# Exploring an antibody's interface with a head-tail connector protein

Our target was a head-tail connector protein from Beijerinckiaceae, possibly a single domain of it.

Target sequence: MTDYIDLADLKAHLNIIGNDDDELLNSKISAASEWIDTWILPLDPLLPVPNPLREAVRKLAADFYEHRESSNNEATIETQFDVFILLLPYREFEF

Starting antibody Fv, numbered sequentially along each chain: VH: QVQLVQSGAEVKKPGSSVKVSCKASGYISDEAYVNWVRQAPGQGLEWMGRVDTDIGSTDYAEKFKKRVTITADKSTSTAYMELSSLRSEDTAVYYCARYEEGEYYKDYWGQGTLVTVSS VL: EIVLTQSPDFQSVTPKEKVTITCSANSAVKYMYWYQQKPDQSPKLWVHGAKNLLSGVPSRFSGSGSGTDFTLTINSLEAEDAATYYCHHIDRKPGTFGGGTKVEIK

Structure prediction before any mutation:
Amino acid sequence: MTDYIDLADLKAHLNIIGNDDDELLNSKISAASEWIDTWILPLDPLLPVPNPLREAVRKLAADFYEHRESSNNEATIETQFDVFILLLPYREFEF
Amino acid sequence: QVQLVQSGAEVKKPGSSVKVSCKASGYISDEAYVNWVRQAPGQGLEWMGRVDTDIGSTDYAEKFKKRVTITADKSTSTAYMELSSLRSEDTAVYYCARYEEGEYYKDYWGQGTLVTVSS
Amino acid sequence: EIVLTQSPDFQSVTPKEKVTITCSANSAVKYMYWYQQKPDQSPKLWVHGAKNLLSGVPSRFSGSGSGTDFTLTINSLEAEDAATYYCHHIDRKPGTFGGGTKVEIK
Repeated sequence: MTDYIDLADLKAHLNIIGNDDDELLNSKISAASEWIDTWILPLDPLLPVPNPLREAVRKLAADFYEHRESSNNEATIETQFDVFILLLPYREFEF
Repeated sequence: QVQLVQSGAEVKKPGSSVKVSCKASGYISDEAYVNWVRQAPGQGLEWMGRVDTDIGSTDYAEKFKKRVTITADKSTSTAYMELSSLRSEDTAVYYCARYEEGEYYKDYWGQGTLVTVSS
Repeated sequence: EIVLTQSPDFQSVTPKEKVTITCSANSAVKYMYWYQQKPDQSPKLWVHGAKNLLSGVPSRFSGSGSGTDFTLTINSLEAEDAATYYCHHIDRKPGTFGGGTKVEIK
């Protein structure tokens, strides 16, 4: 599985110091990563993950974590739009 | 231009460990995979594993997973491959490699490090 | 892990003739890479993404294929093309190399 970000990255983004939510945070990273993978063209696996894709996963995972009590368990509209913009260069456009 | 310079040849006894270094010089990206590939005398290439120099995550070939540790030190632009519990079958040239896509796709290889394991 | 099977193991080919090297994967891969290695040298990436030649690779080389079956072709063999060629994948899994194909001038 491609690692877009690791646990330490997400914890730094969220300003989390303790370890109580490590398993939950990892599950949110995995969920965000799998979601991003469905929207982009295949990445070249010899090359490092582009920074915009790391940021997209970071934003999405953080939103999943911060809004985990929501009944629909979906990212906010603002986050969805921000992530969509970050993905544009990595998607195929058809005319 | 990026150059990868590896540590010198080593002679080791069975059961010991070896740690090969791979230092990048020149302008380098903070984001790269450093791959380790070995080649026994007269044999083909064998991928051992790699490290993501940005986040430190690793992938190892199943054959080496229990014996190999690959690390990177961003402050010195150096990656390391440590192979433990050495056997005579581990006698090989060990290469490091990294890849970049700037104006065009490029690969960079170290010069190779011969590790000889004999009693 | 994905097993890559190269064929043939060895080819001795008359200059100017066509060389065909195949690489078959035991499950589908999205990206195939080809490497050239000459004796006593580090390998060199030759083709990335199955079909894209690296800078400096002569146009007589071409890569093709998708899924499980990939081919490296030398349209008209030159003396400097005598080398061993390896296919490789790393498709977000631990990577593997094919066994190699040694190409010699007859």

Every structure and outcome here was computed, and none was confirmed by experiment.

## 1. Light-chain Y31F

We began with light-chain Y31F, in CDR-L1. The tyrosine lay against the target's loop from P42 to P45 and hydrogen-bonded to the P42 backbone.

Predicted binding improved, and this variant became the parent sequence. Phenylalanine gave up the hydrogen bond but kept the packing, suggesting that the ring mattered more than its hydroxyl on this proline-rich surface.

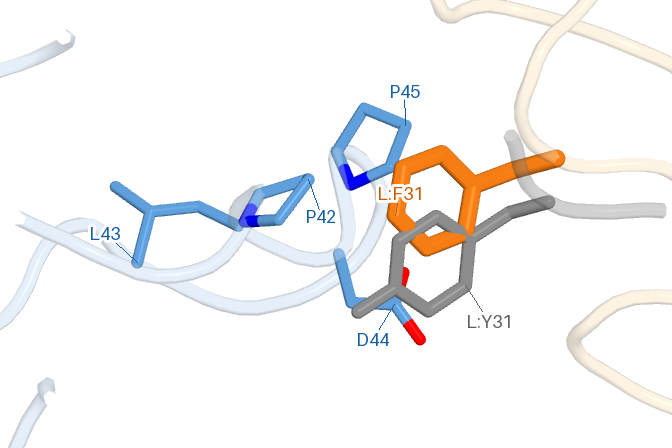
Light-chain Y31F beside target P42 to P45, with the old side chain gray, the new one orange and the target's residues blue. Each close-up shows one of several predicted models, with close polar atoms joined by dashes; the text counts only contacts that most of the models share.

## 2. Light-chain F31P

Light-chain F31P replaced that same ring, which spanned target P42 to P45.

There was reason to expect much weaker binding. No reliable bound structure emerged, but proline could plausibly have both removed the broad packing surface and distorted CDR-L1.

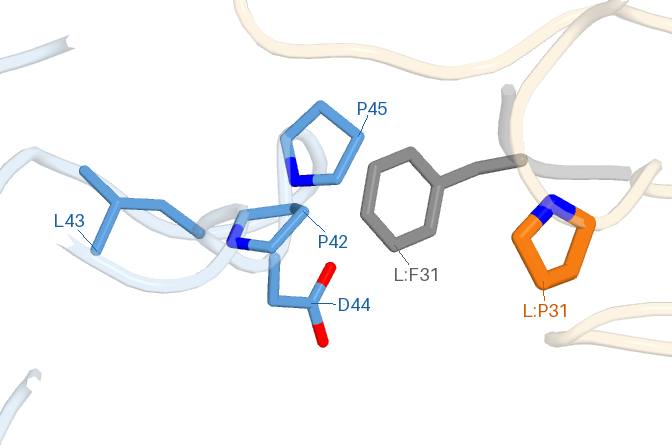
Light-chain F31P beside target P42 to P45.

## 3. Light-chain I90M

In CDR-L3, light-chain I90M replaced an isoleucine resting on target P45 and L46.

We expected binding on par with the parent sequence, which stayed in place. Methionine touched the same residues, so one greasy side chain apparently stood in for another.

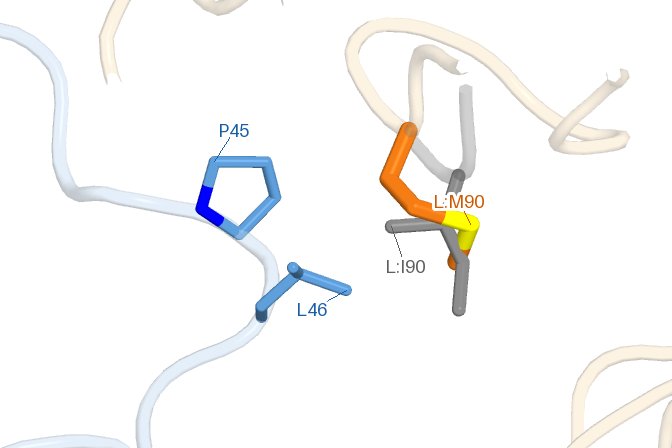
Light-chain I90M beside target P45 and L46.

## 4. Light-chain Y33R

Back in CDR-L1 came light-chain Y33R. This tyrosine hydrogen-bonded to target D44 and packed against D44, P45 and L46.

The predicted strength of binding shrank sharply, and the complex could not be modelled with confidence. Arginine can pair with aspartate, but it was probably a poor substitute for a ring against proline and leucine.

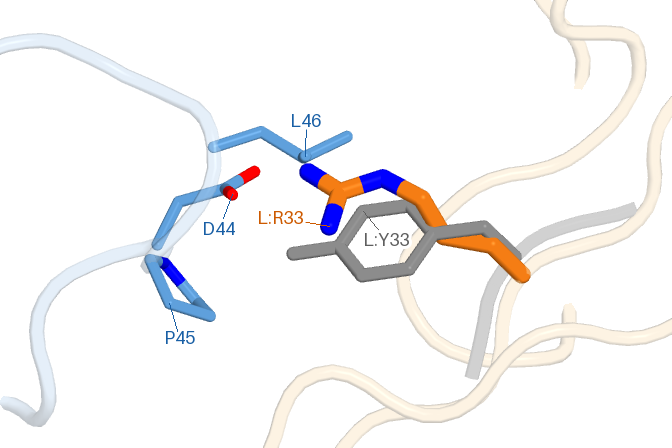
Light-chain Y33R, laid onto the earlier design's pose, beside target D44, P45 and L46.

## 5. Heavy-chain A32M and light-chain F31I

This variant combined heavy-chain A32M, where a CDR-H1 alanine grazed target P48, with light-chain F31I, where the ring covered target P42 to P45.

Modelled binding dropped steeply. Methionine still only grazed P48, while isoleucine retained just P45. Lost loop coverage was a plausible cause, though neither mutation was tested alone.

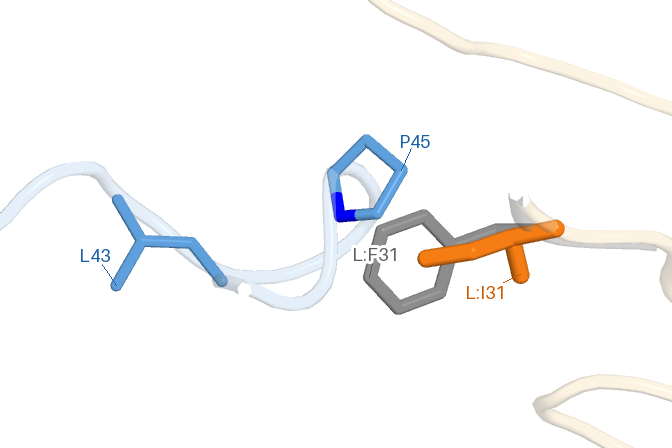
Light-chain F31I beside target L43 and P45, with the old binder laid onto the new pose.

## 6. Heavy-chain I55Y and E101G

Next came heavy-chain I55Y and E101G. The CDR-H2 isoleucine touched target D3 and I5, and the CDR-H3 glutamate leaned on target L47.

Binding was predicted to improve, making this the new parent sequence. Tyrosine packed against target I5, D6, D9 and R54, and hydrogen-bonded to D9 and the D6 backbone. Glycine hardly reached L47, and the target's R54 traded a salt bridge with heavy-chain D54 for one with heavy-chain E31. A large ring with a polar tip seemed suited to this partly charged patch, but the two mutations shared the credit.

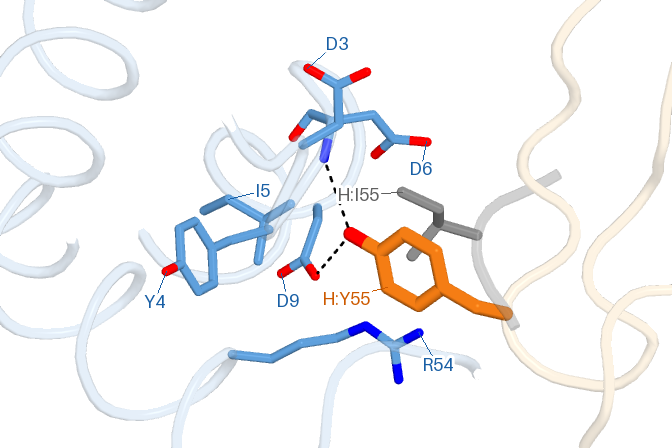
Heavy-chain I55Y beside target I5, D6, D9 and R54.

## 7. Heavy-chain Y55F and light-chain Y33W

Heavy-chain Y55F changed the tyrosine bonded to target D6 and D9. Light-chain Y33W changed the one bonded to target D44 and resting on P45 and L46.

We had reason to expect far weaker binding. Phenylalanine kept only R54, while tryptophan preserved its packing but lost the D44 bond. Removing hydrogen bonds from both patches probably hurt, in proportions we could not separate.

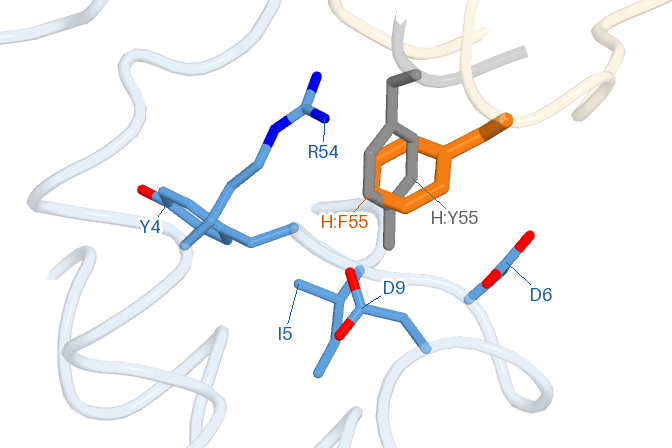
Heavy-chain Y55F beside target I5, D6, D9 and R54.

## 8. Heavy-chain Y55T

Heavy-chain Y55T, on its own, replaced the ring that reached target I5, D6, D9 and R54.

Expected binding was much weaker than the parent sequence's. Threonine merely brushed R54. It offered a hydroxyl, but was presumably too short to deliver it or replace the packing.

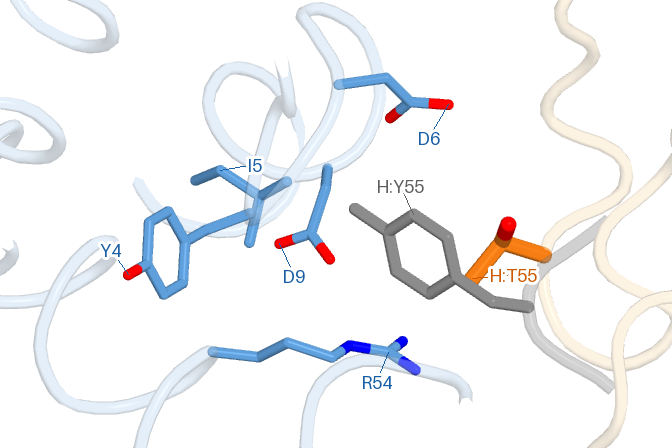
Heavy-chain Y55T beside target I5, D6, D9 and R54.

## 9. Heavy-chain Y55N

Heavy-chain Y55N put an amide in place of the same tyrosine, with its bonds to target D6 and D9.

The computed strength of binding fell a long way. Asparagine also scarcely met R54, reinforcing the idea that hydrogen-bonding ability needed reach to be useful here.

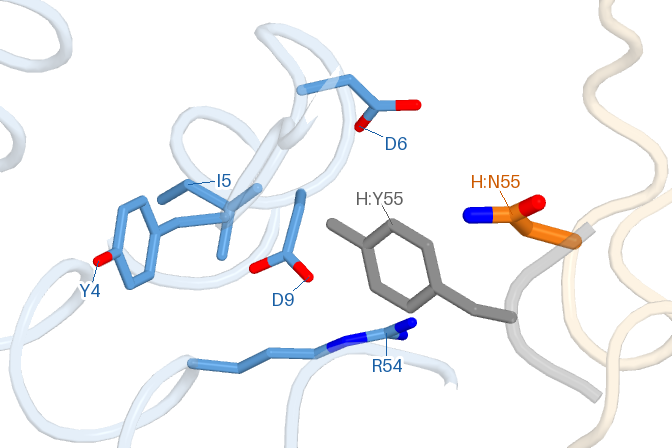
Heavy-chain Y55N beside target I5, D6, D9 and R54.

## 10. Heavy-chain Y55F and light-chain I90L

Here heavy-chain Y55F, at the ring bonded to target D6 and D9, accompanied light-chain I90L, at the isoleucine touching target P45 and L46.

Binding dropped in the model. Phenylalanine again held only R54, and leucine kept P45 but lost L46. Either could have contributed, though the recurring contact loss suggested that the hydroxyl helped seat the heavy-chain ring.

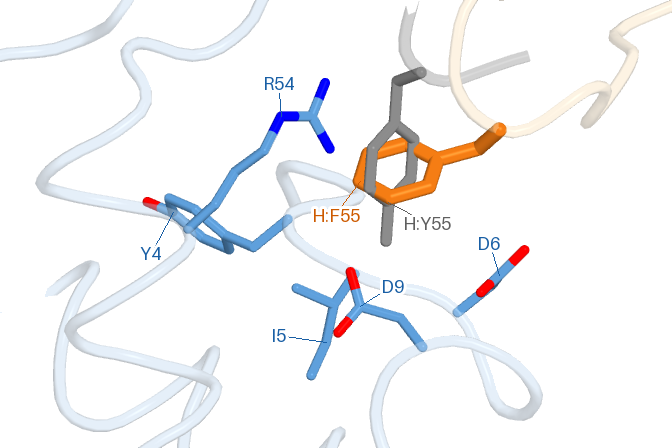
Heavy-chain Y55F beside target I5, D6, D9 and R54.

## 11. Heavy-chain R50L and light-chain F31M

Heavy-chain R50L replaced a CDR-H2 arginine hydrogen-bonded to the target's P45 backbone, while light-chain F31M replaced the ring along target P42 to P45.

Predicted binding was impaired. Leucine made no lasting contact, and methionine reached only the prolines, P42 and P45. The missing bond, the thinner packing or both could have been responsible.

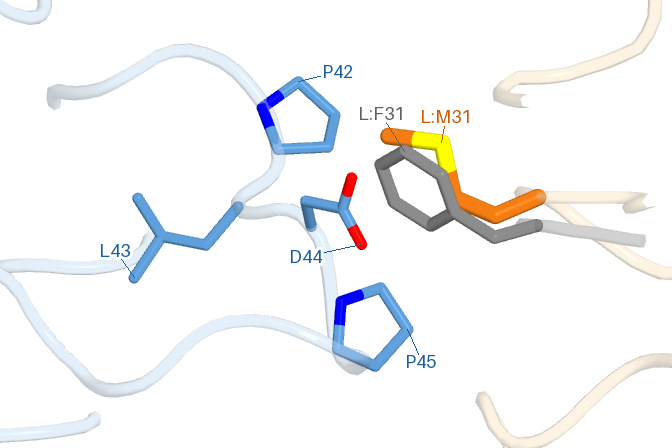
Light-chain F31M beside target P42 to P45.

## 12. Heavy-chain Y33F

In CDR-H1, heavy-chain Y33F changed a tyrosine lying against target L46, L47 and P48.

We expected binding to be neither stronger nor weaker, and the parent sequence stood. Phenylalanine preserved those contacts, so the hydroxyl seemed dispensable on this nonpolar stretch.

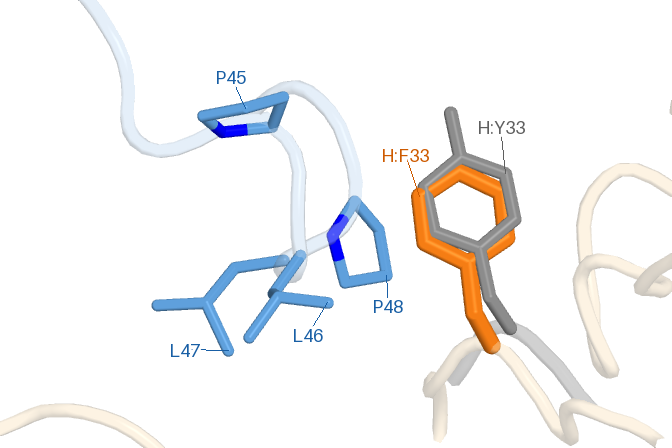
Heavy-chain Y33F beside target L46, L47 and P48.

## 13. Heavy-chain Y105N and light-chain K30Y

Heavy-chain Y105N replaced a CDR-H3 tyrosine that hydrogen-bonded to target D44 and packed on D44 and L47. Its companion, light-chain K30Y, replaced a CDR-L1 lysine with no consistent contact in the parent sequence.

Expected binding was about level with the parent sequence, so neither mutation was kept. Asparagine lost touch with the target, but the new tyrosine met P42. Meanwhile, light-chain H48 bonded to D44 and heavy-chain Y99 reached L47, so gains may have offset losses.

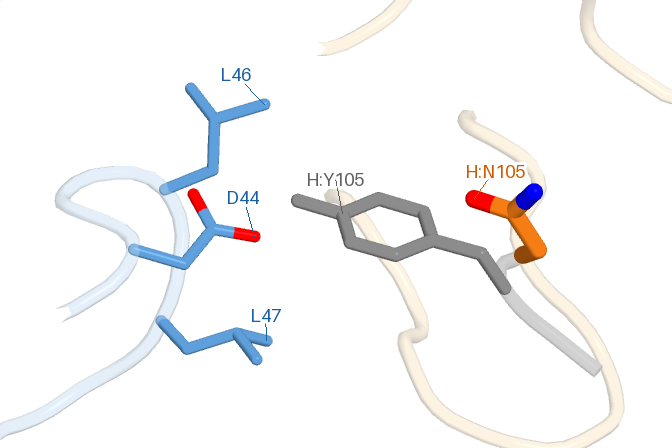
Heavy-chain Y105N beside target D44, L46 and L47.

## 14. Heavy-chain Y55F and light-chain Y33N

This variant paired heavy-chain Y55F with light-chain Y33N. The heavy-chain tyrosine bonded to target D6 and D9, and the light-chain one engaged target D44, P45 and L46.

Modelled binding strength shrank greatly. Phenylalanine retained only R54, and asparagine just skimmed L46. Loosening both patches together was the likely explanation.

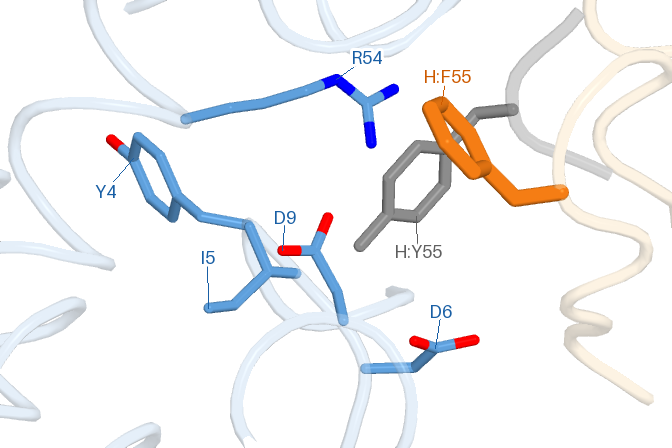
Heavy-chain Y55F beside target I5, D6, D9 and R54.

## 15. Heavy-chain Y55D and Y104E

Heavy-chain Y55D replaced the ring against target I5, D6, D9 and R54, and heavy-chain Y104E replaced a CDR-H3 tyrosine without a stable target contact.

Predicted binding fell sharply. The glutamate found no steady partner, while the aspartate sat near the target's similarly charged D6. Repulsion probably compounded the loss of the ring, although Y104E could also have contributed.

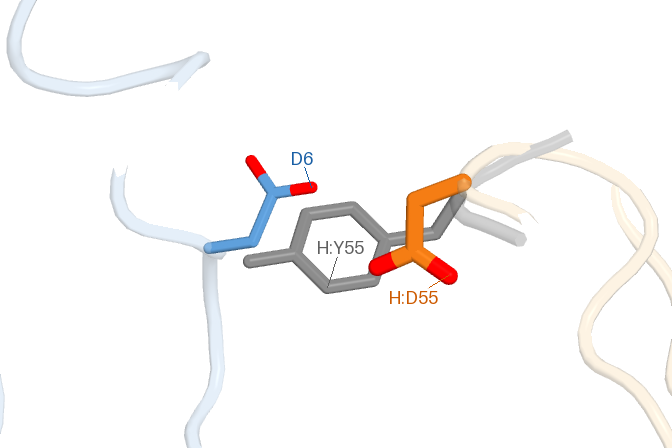
Heavy-chain Y55D beside target D6, with the old binder laid onto the new pose.

## What the predictions favored

The best design was variant 6, carrying light-chain Y31F and heavy-chain I55Y and E101G. Its predicted binding was far better than the starting antibody's, with moderate confidence in the interface.

Final sequence: VH: QVQLVQSGAEVKKPGSSVKVSCKASGYISDEAYVNWVRQAPGQGLEWMGRVDTDYGSTDYAEKFKKRVTITADKSTSTAYMELSSLRSEDTAVYYCARYEGGEYYKDYWGQGTLVTVSS VL: EIVLTQSPDFQSVTPKEKVTITCSANSAVKFMYWYQQKPDQSPKLWVHGAKNLLSGVPSRFSGSGSGTDFTLTINSLEAEDAATYYCHHIDRKPGTFGGGTKVEIK

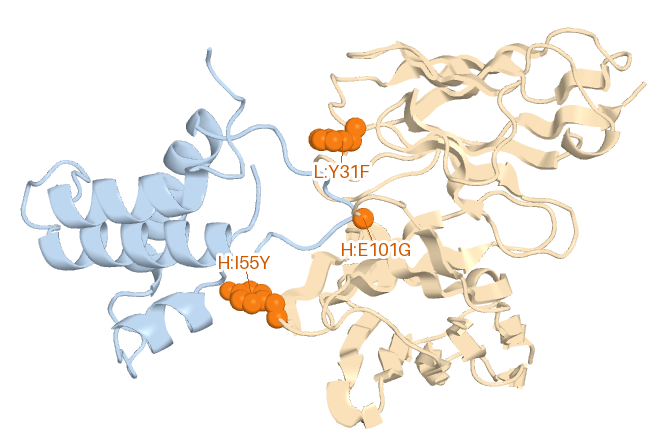
The final complex, with the target pale blue, the antibody pale orange and the side chains that differ from the start as orange spheres.

Along the target's P42 to P48 loop, the predictions favored broad nonpolar packing supported by hydrogen bonds. That meant phenylalanine at light-chain 31, tyrosine at light-chain 33 to reach target D44, either ring at heavy-chain 33, and isoleucine or methionine at light-chain 90. Heavy-chain R50 supplied a backbone bond, though its value was never isolated, and heavy-chain Y105 appeared replaceable when other contacts compensated.

At the target's I5, D6, D9 and R54 patch, the predictions favored tyrosine at heavy-chain 55, apparently for its combination of reach, packing and a hydroxyl, with heavy-chain E31 and D52 pairing with R54. They argued against proline at light-chain 31, arginine at light-chain 33, short polar side chains at heavy-chain 55 and, more tentatively, a negative charge beside the target's D6.